User: The target is an Imm27 family immunity protein from bacteria.

Target sequence: MNIQPDEASIVGTWILQEGKIVSDTACKRIESLVQSELVFVARGKSGWEVLYVDVNDGRYWEQTFPHSEMHGGGPPMLQVIELKDAAHKYELPDR

Starting nanobody: QVQLQESGGGLVQAGGSLRLSCAASGNISDILLMGWYRQAPGKEREFVAAIVIFGNTKYADSVKGRFTISRDNAKNTVYLQMNSLKPEDTAVYYCASSDYEYWGQGTQVTVSS

Folding the sequences together gives this model.
Amino acid sequence: MNIQPDEASIVGTWILQEGKIVSDTACKRIESLVQSELVFVARGKSGWEVLYVDVNDGRYWEQTFPHSEMHGGGPPMLQVIELKDAAHKYELPDR
Amino acid sequence: QVQLQESGGGLVQAGGSLRLSCAASGNISDILLMGWYRQAPGKEREFVAAIVIFGNTKYADSVKGRFTISRDNAKNTVYLQMNSLKPEDTAVYYCASSDYEYWGQGTQVTVSS
Repeated sequence: MNIQPDEASIVGTWILQEGKIVSDTACKRIESLVQSELVFVARGKSGWEVLYVDVNDGRYWEQTFPHSEMHGGGPPMLQVIELKDAAHKYELPDR
Repeated sequence: QVQLQESGGGLVQAGGSLRLSCAASGNISDILLMGWYRQAPGKEREFVAAIVIFGNTKYADSVKGRFTISRDNAKNTVYLQMNSLKPEDTAVYYCASSDYEYWGQGTQVTVSS
């Protein structure tokens, strides 16, 4: 569902279930949020980092893969990023 | 600082249309997010519509299909076209930019039944 005002990160984890590695509920929530609730703004140079905005409160979120060295890229993470840092990191115009 | 000025509000009968404008002091092609929000008396401010720098839009469920946000970079203006207006759309409408640090003063929309 919608992001709560006091949330600043959502960390996905891969879990072992019946001998298989599967995505946890946070991974699935991240997927749902980026598809329906957050609005795409820009993609990072590598293509692995993506910037979104939550239009309900004007906070910017980036999707990253903190364990990208893992086979398959690892589980995703969504984390709040300040506008100034996002503009610099994603090479967007200053306002 | 970016300065924002809303206009285009007024009194309209239910089923009618209005177009709100948000004029910006700077070049809006450089502004990451422009959004419309509204506040009715005794209620919290709520999201209406937004457009991001590269054109993606989002609408509140209550206005989807009736309202359209657009931008005109040549005029440094963002518009909110409001069709099929209902009494529940009555509110002060505000324009905001980027991380919502800057807001306009608002324009009153009143929809009579």

Reply: All structures and outcomes here are computed predictions rather than measurements.

User: The first round changes binder I to W at position 53 and E to Y at position 101. Does this variant bind less well than the starting reference?

Reply: Yes, it is predicted to bind far less well. I53 rests against target P93, whereas the bulkier tryptophan lies against target R95, and binder D30 also loses P93. Position 101 makes no steady contact either way, so poor fit at 53 is the likelier cause.

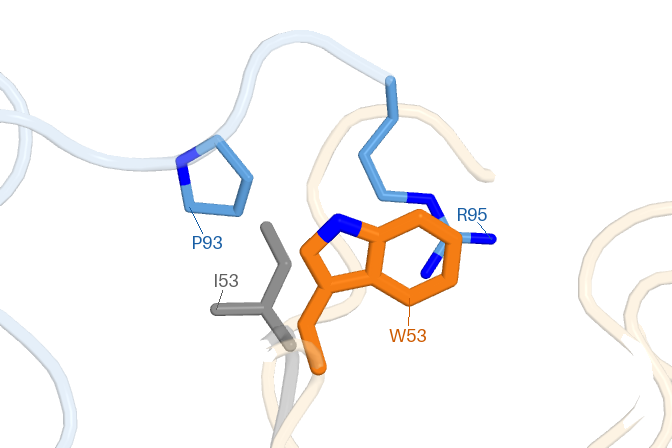
I to W at position 53 near target P93 and R95, with the old side chain gray, the new orange and target residues blue. Each close-up shows one of several predicted models, with close polar atoms joined by dashes; only those that persist from model to model count as bonds in the text.

User: Do F to L at position 54 and Y to L at position 102 give better affinity?

Reply: No, predicted affinity is about equal, so the reference stays. Position 54 trades packing against target L92 for a graze of F40 and V41, and binder N56 loses its hydrogen bond to target F40. Position 102 stays unengaged.

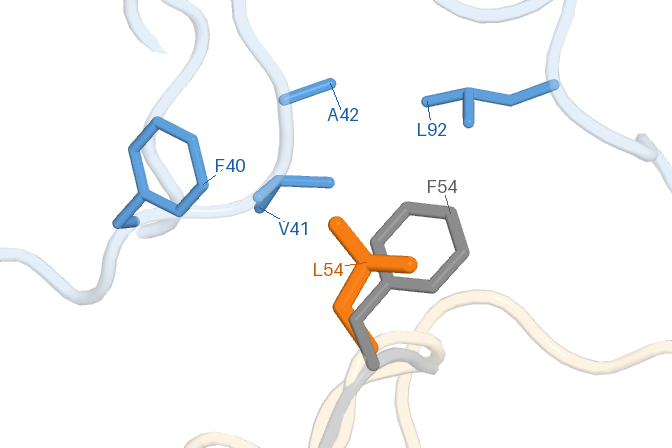
F to L at position 54, with target F40, V41 and L92.

User: Say we engineer L to V at position 33 and N to V at position 56. Gain, loss or no real change?

Reply: A predicted loss. V33 sits more firmly against target V53 and Y60 than leucine does, but V56 lacks a polar group to bond with the target's F40 backbone. Binder V52 and D99 also lose packing, which may add to the cost.

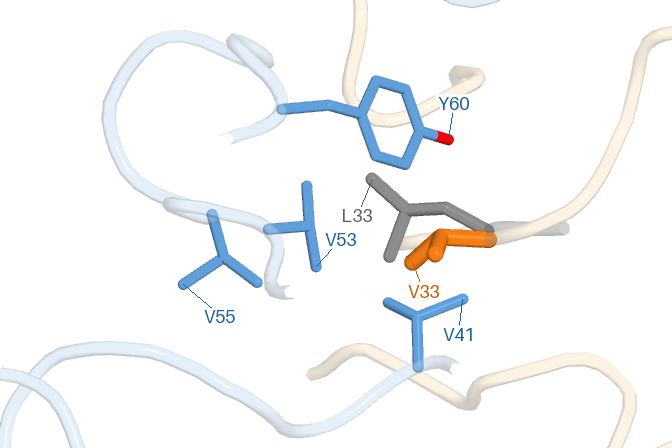
L to V at position 33, with target V53, V55 and Y60.

User: Tell me what L to E at position 33 and Y to R at position 100 do to affinity.

Reply: They sharply lower predicted affinity, leaving no reliable binding arrangement. In the reference, L33 brushes target V53, V55 and Y60, while Y100 covers target V55, D57 and G58. Burying charge there is plausibly costly, though either substitution could be responsible.

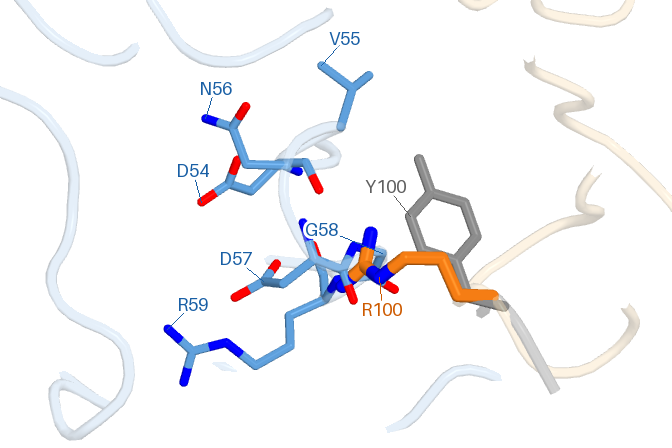
Y to R at position 100, laid onto the reference pose near target V55, D57 and G58.

User: Is the variant with D to T at position 30 and K to A at position 58 worse at binding?

Reply: Yes, it is predicted to be far worse, and cannot be placed with confidence. Reference D30 touches target P93, while K58 hydrogen-bonds to the target's S36 backbone and lies across V39 and V55. Alanine has neither lysine's reach nor its amine, which may explain the loss.

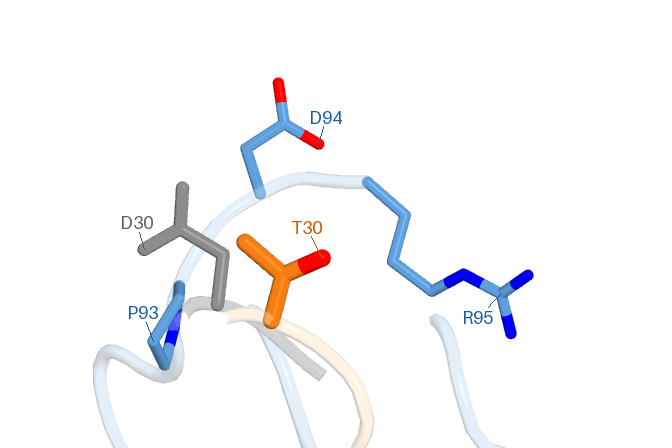
D to T at position 30, with target P93, D94 and R95.

User: Do L to I at position 32 and Y to L at position 100 raise, lower or preserve binding?

Reply: They raise predicted binding, and both enter the reference. I32 keeps leucine's contacts with target Y60 and L92. L100 still covers target D57 and G58 but gives up tyrosine's packing and hydrogen bond with V55. Binder S29 gains target R95, yet other contacts disappear, so the improvement has no clear explanation.

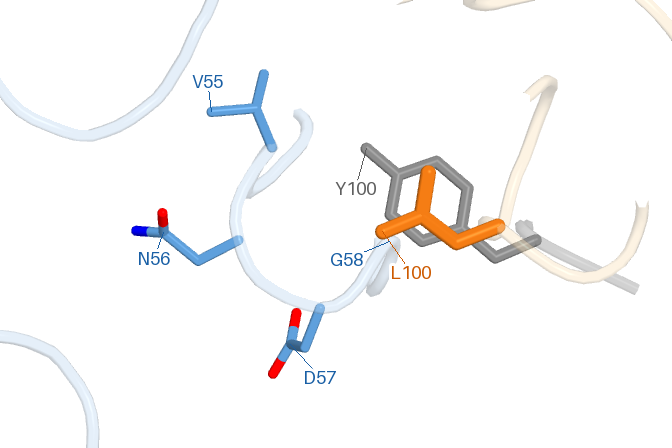
Y to L at position 100, with target V55, D57 and G58.

User: With L to W at position 33 and S to G at position 98, does the nanobody bind less well?

Reply: No, it is predicted to bind better, and both carry forward. Where leucine meets only target V53, tryptophan spans V53 and V55 and hydrogen-bonds to Y60. Position 98 loses its backbone bond to target Y60. The larger ring probably fills this hydrophobic patch better, with glycine perhaps making room.

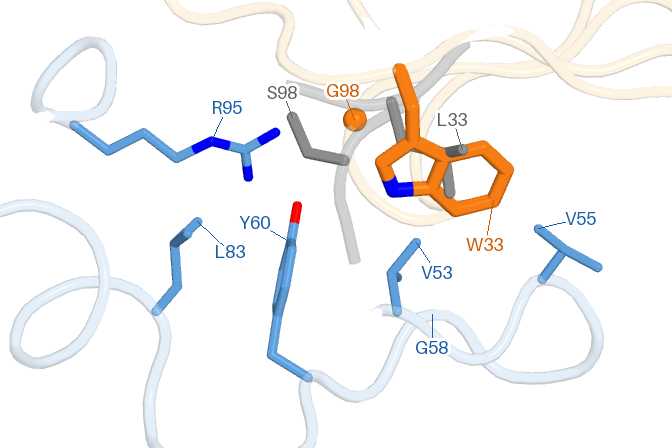
L to W at position 33 and S to G at position 98, with target V53, V55 and Y60.

User: Do I to T at position 28 and N to S at position 56 give better affinity?

Reply: Yes, better predicted affinity, making this the reference. N56 only leans on target F40, whereas serine hydrogen-bonds to its backbone. Position 28 has no steady contact before or after, so the short hydroxyl side chain is the likelier contributor.

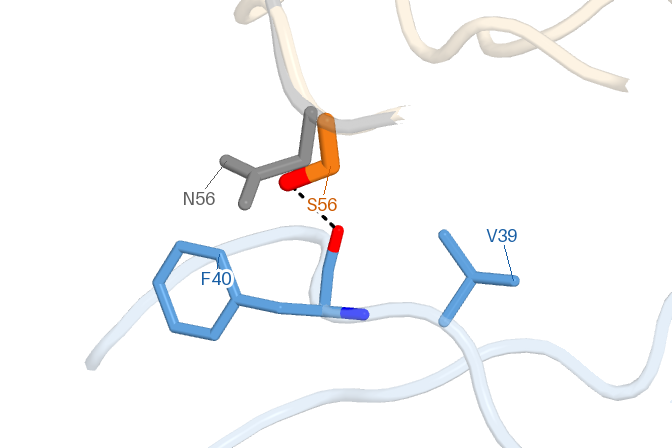
N to S at position 56, with target V39 and F40.

User: Suppose we introduce I to T at position 53 and S to R at position 56. Gain, loss or no real change?

Reply: A large predicted loss. T53 still meets target P93, but offers less hydrophobic surface. R56 touches target F40 without serine's hydrogen bond, and binder F54 loses target V41 and L92. This round cannot separate the two substitutions.

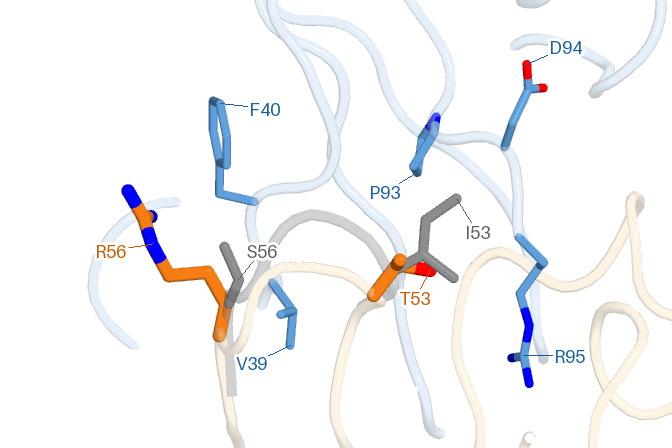
I to T at position 53 and S to R at position 56, with target F40 and P93.

User: What do I to Y at position 53 and L to I at position 100 do to affinity?

Reply: They greatly lower predicted affinity. Like tryptophan earlier, Y53 leaves target P93 for R95. I100 keeps target D57 but loses G58, and binder D99 loses its packing and hydrogen bond with target Y60. Shape may matter at both positions, beyond hydrophobicity alone.

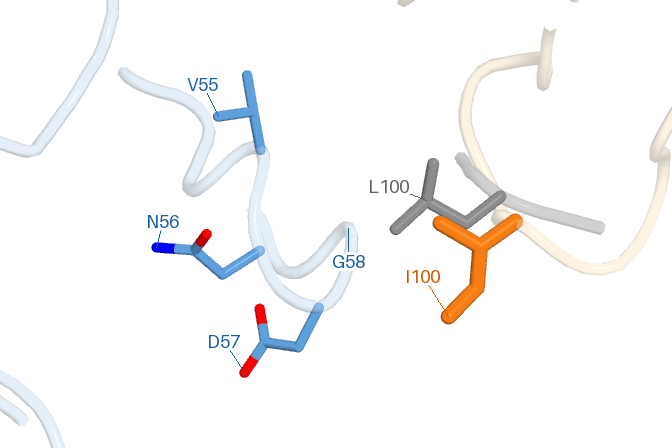
L to I at position 100, with target D57 and G58.

User: Is the variant with S to R at position 56 and D to E at position 99 worse at binding?

Reply: No, it is predicted to be equivalent, and the reference stands. E99 preserves aspartate's packing against target G58 and Y60 and its bond to Y60. R56 exchanges serine's hydrogen bond for packing against target V39 and F40. That points to T53 in the earlier loss, unless E99 compensates here.

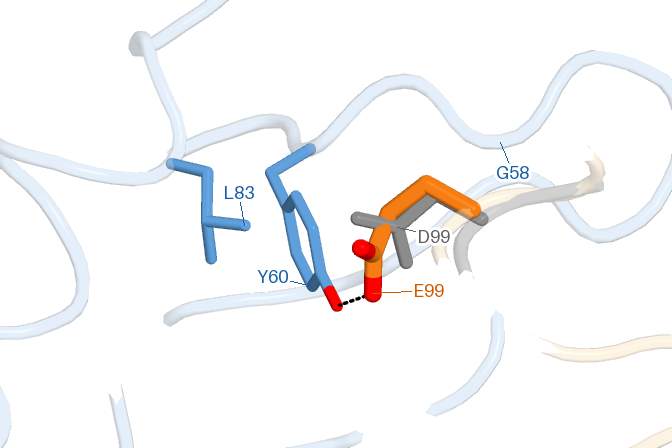
D to E at position 99, with target G58, Y60 and L83.

User: Do I to M at position 31 and S to T at position 56 raise, lower or preserve binding?

Reply: They preserve predicted binding, and neither is kept. Threonine retains a hydroxyl and the bond to the target's F40 backbone, adding contact with V39 and F40. Position 31 loses only a faint touch on target P93.

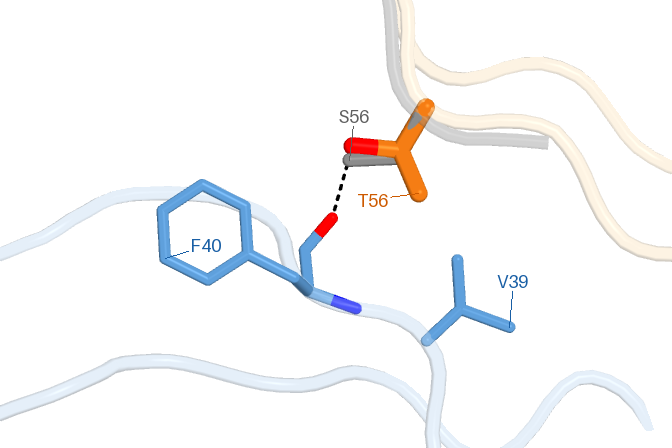
S to T at position 56, with target V39 and F40.

User: With S to N at position 56 and L to E at position 100, does it bind less well?

Reply: Yes, far less well in the prediction. N56 loses the bond to target F40, E100 loses target G58, and binder D99 disengages from target Y60. E100 also sits against the target's acidic D57, so charge repulsion plausibly contributes.

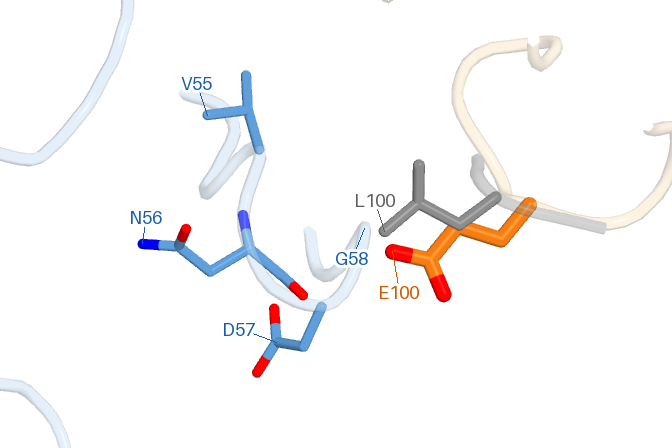
L to E at position 100, with target D57 and G58.

User: Do D to E at position 30 and K to E at position 58 improve affinity?

Reply: No, predicted affinity is far poorer, and no dependable complex emerges. Reference D30 lies against target D94 and R95, and glutamate keeps its charge. At 58, however, glutamate cannot replace lysine as a hydrogen-bond donor to the target's S36 backbone, making it the stronger suspect.

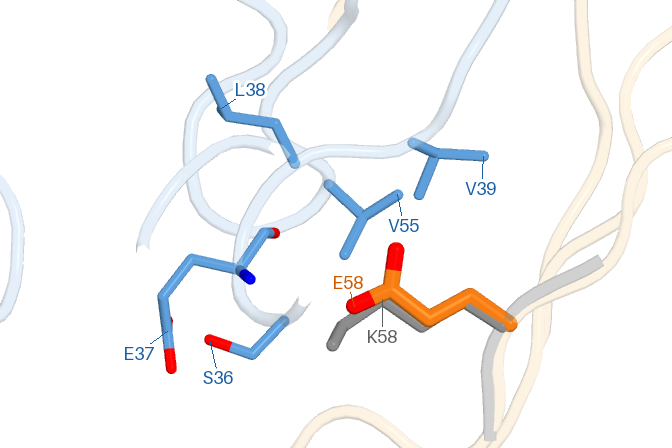
K to E at position 58, laid onto the reference pose near target S36, V39 and V55.

User: Say we make I to Y at position 32 and K to T at position 58. Gain, loss or no real change?

Reply: A predicted loss. T58 keeps target V39 and V55 but loses the S36 bond. Y32 retains target L92 and leaves Y60, reaching L83 and the P93 backbone. Binder I53 shifts off target P93, so both the missing bond and the added bulk may count.

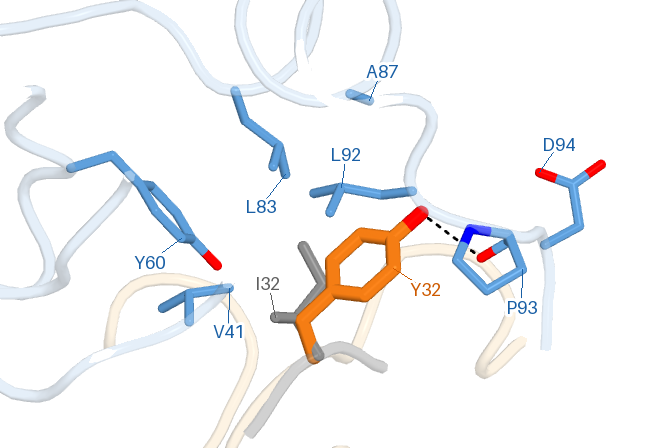
I to Y at position 32, with target Y60, L83, L92 and P93.

User: Tell me what S to A at position 29 and D to G at position 30 do to affinity.

Reply: They leave predicted affinity about unchanged, and the reference stays. Position 29 remains peripheral, and G30 only skims target P93, D94 and R95. Aspartate's packing seems dispensable, further implicating K58 in the rounds that change both 30 and 58.

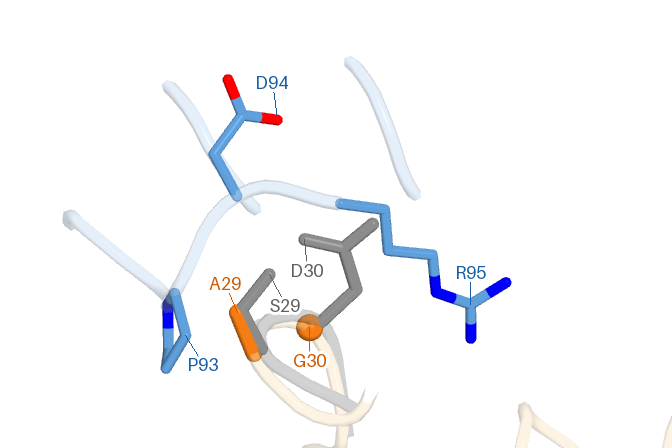
S to A at position 29 and D to G at position 30, with target P93, D94 and R95.

User: Which design is best overall?

Reply: The reference carrying T28, I32, W33, S56, G98 and L100. It has a confidently modelled interface and is predicted to bind far better than the start.

Its sequence: QVQLQESGGGLVQAGGSLRLSCAASGNTSDIIWMGWYRQAPGKEREFVAAIVIFGSTKYADSVKGRFTISRDNAKNTVYLQMNSLKPEDTAVYYCASGDLEYWGQGTQVTVSS

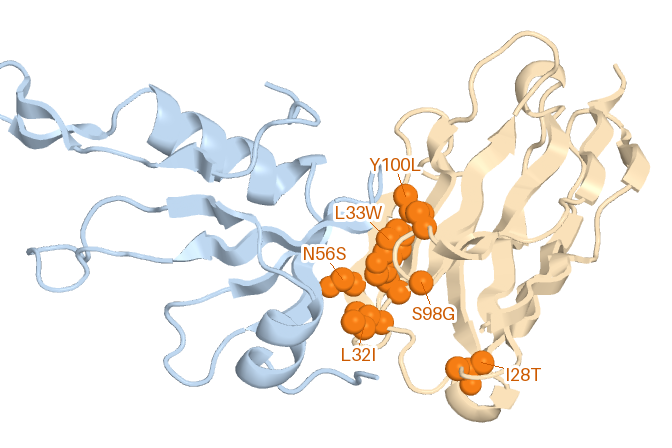
The final complex, with the target pale blue, the binder pale orange and substituted side chains as orange spheres.

User: What does this target want from a binder?

Reply: The predictions favor hydrophobic cover combined with hydrogen bonds to the target's backbone, though paired substitutions make individual preferences inferences. Binder W33 and F47 cover target V55, while binder Y37 bonds to its backbone. Binder I32, I53 and F54 cover the target's L92 and P93 region.

They also favor lysine at 58 to reach target S36, a small hydroxyl at 56 for target F40 (though arginine can be tolerated), either acidic residue at 99 for target Y60, and leucine at 100 over target D57 and G58. Binder positions 29 to 31 appear more forgiving. The predictions argue against replacing I53 or K58, shrinking or charging position 33, and placing a charge or isoleucine at 100.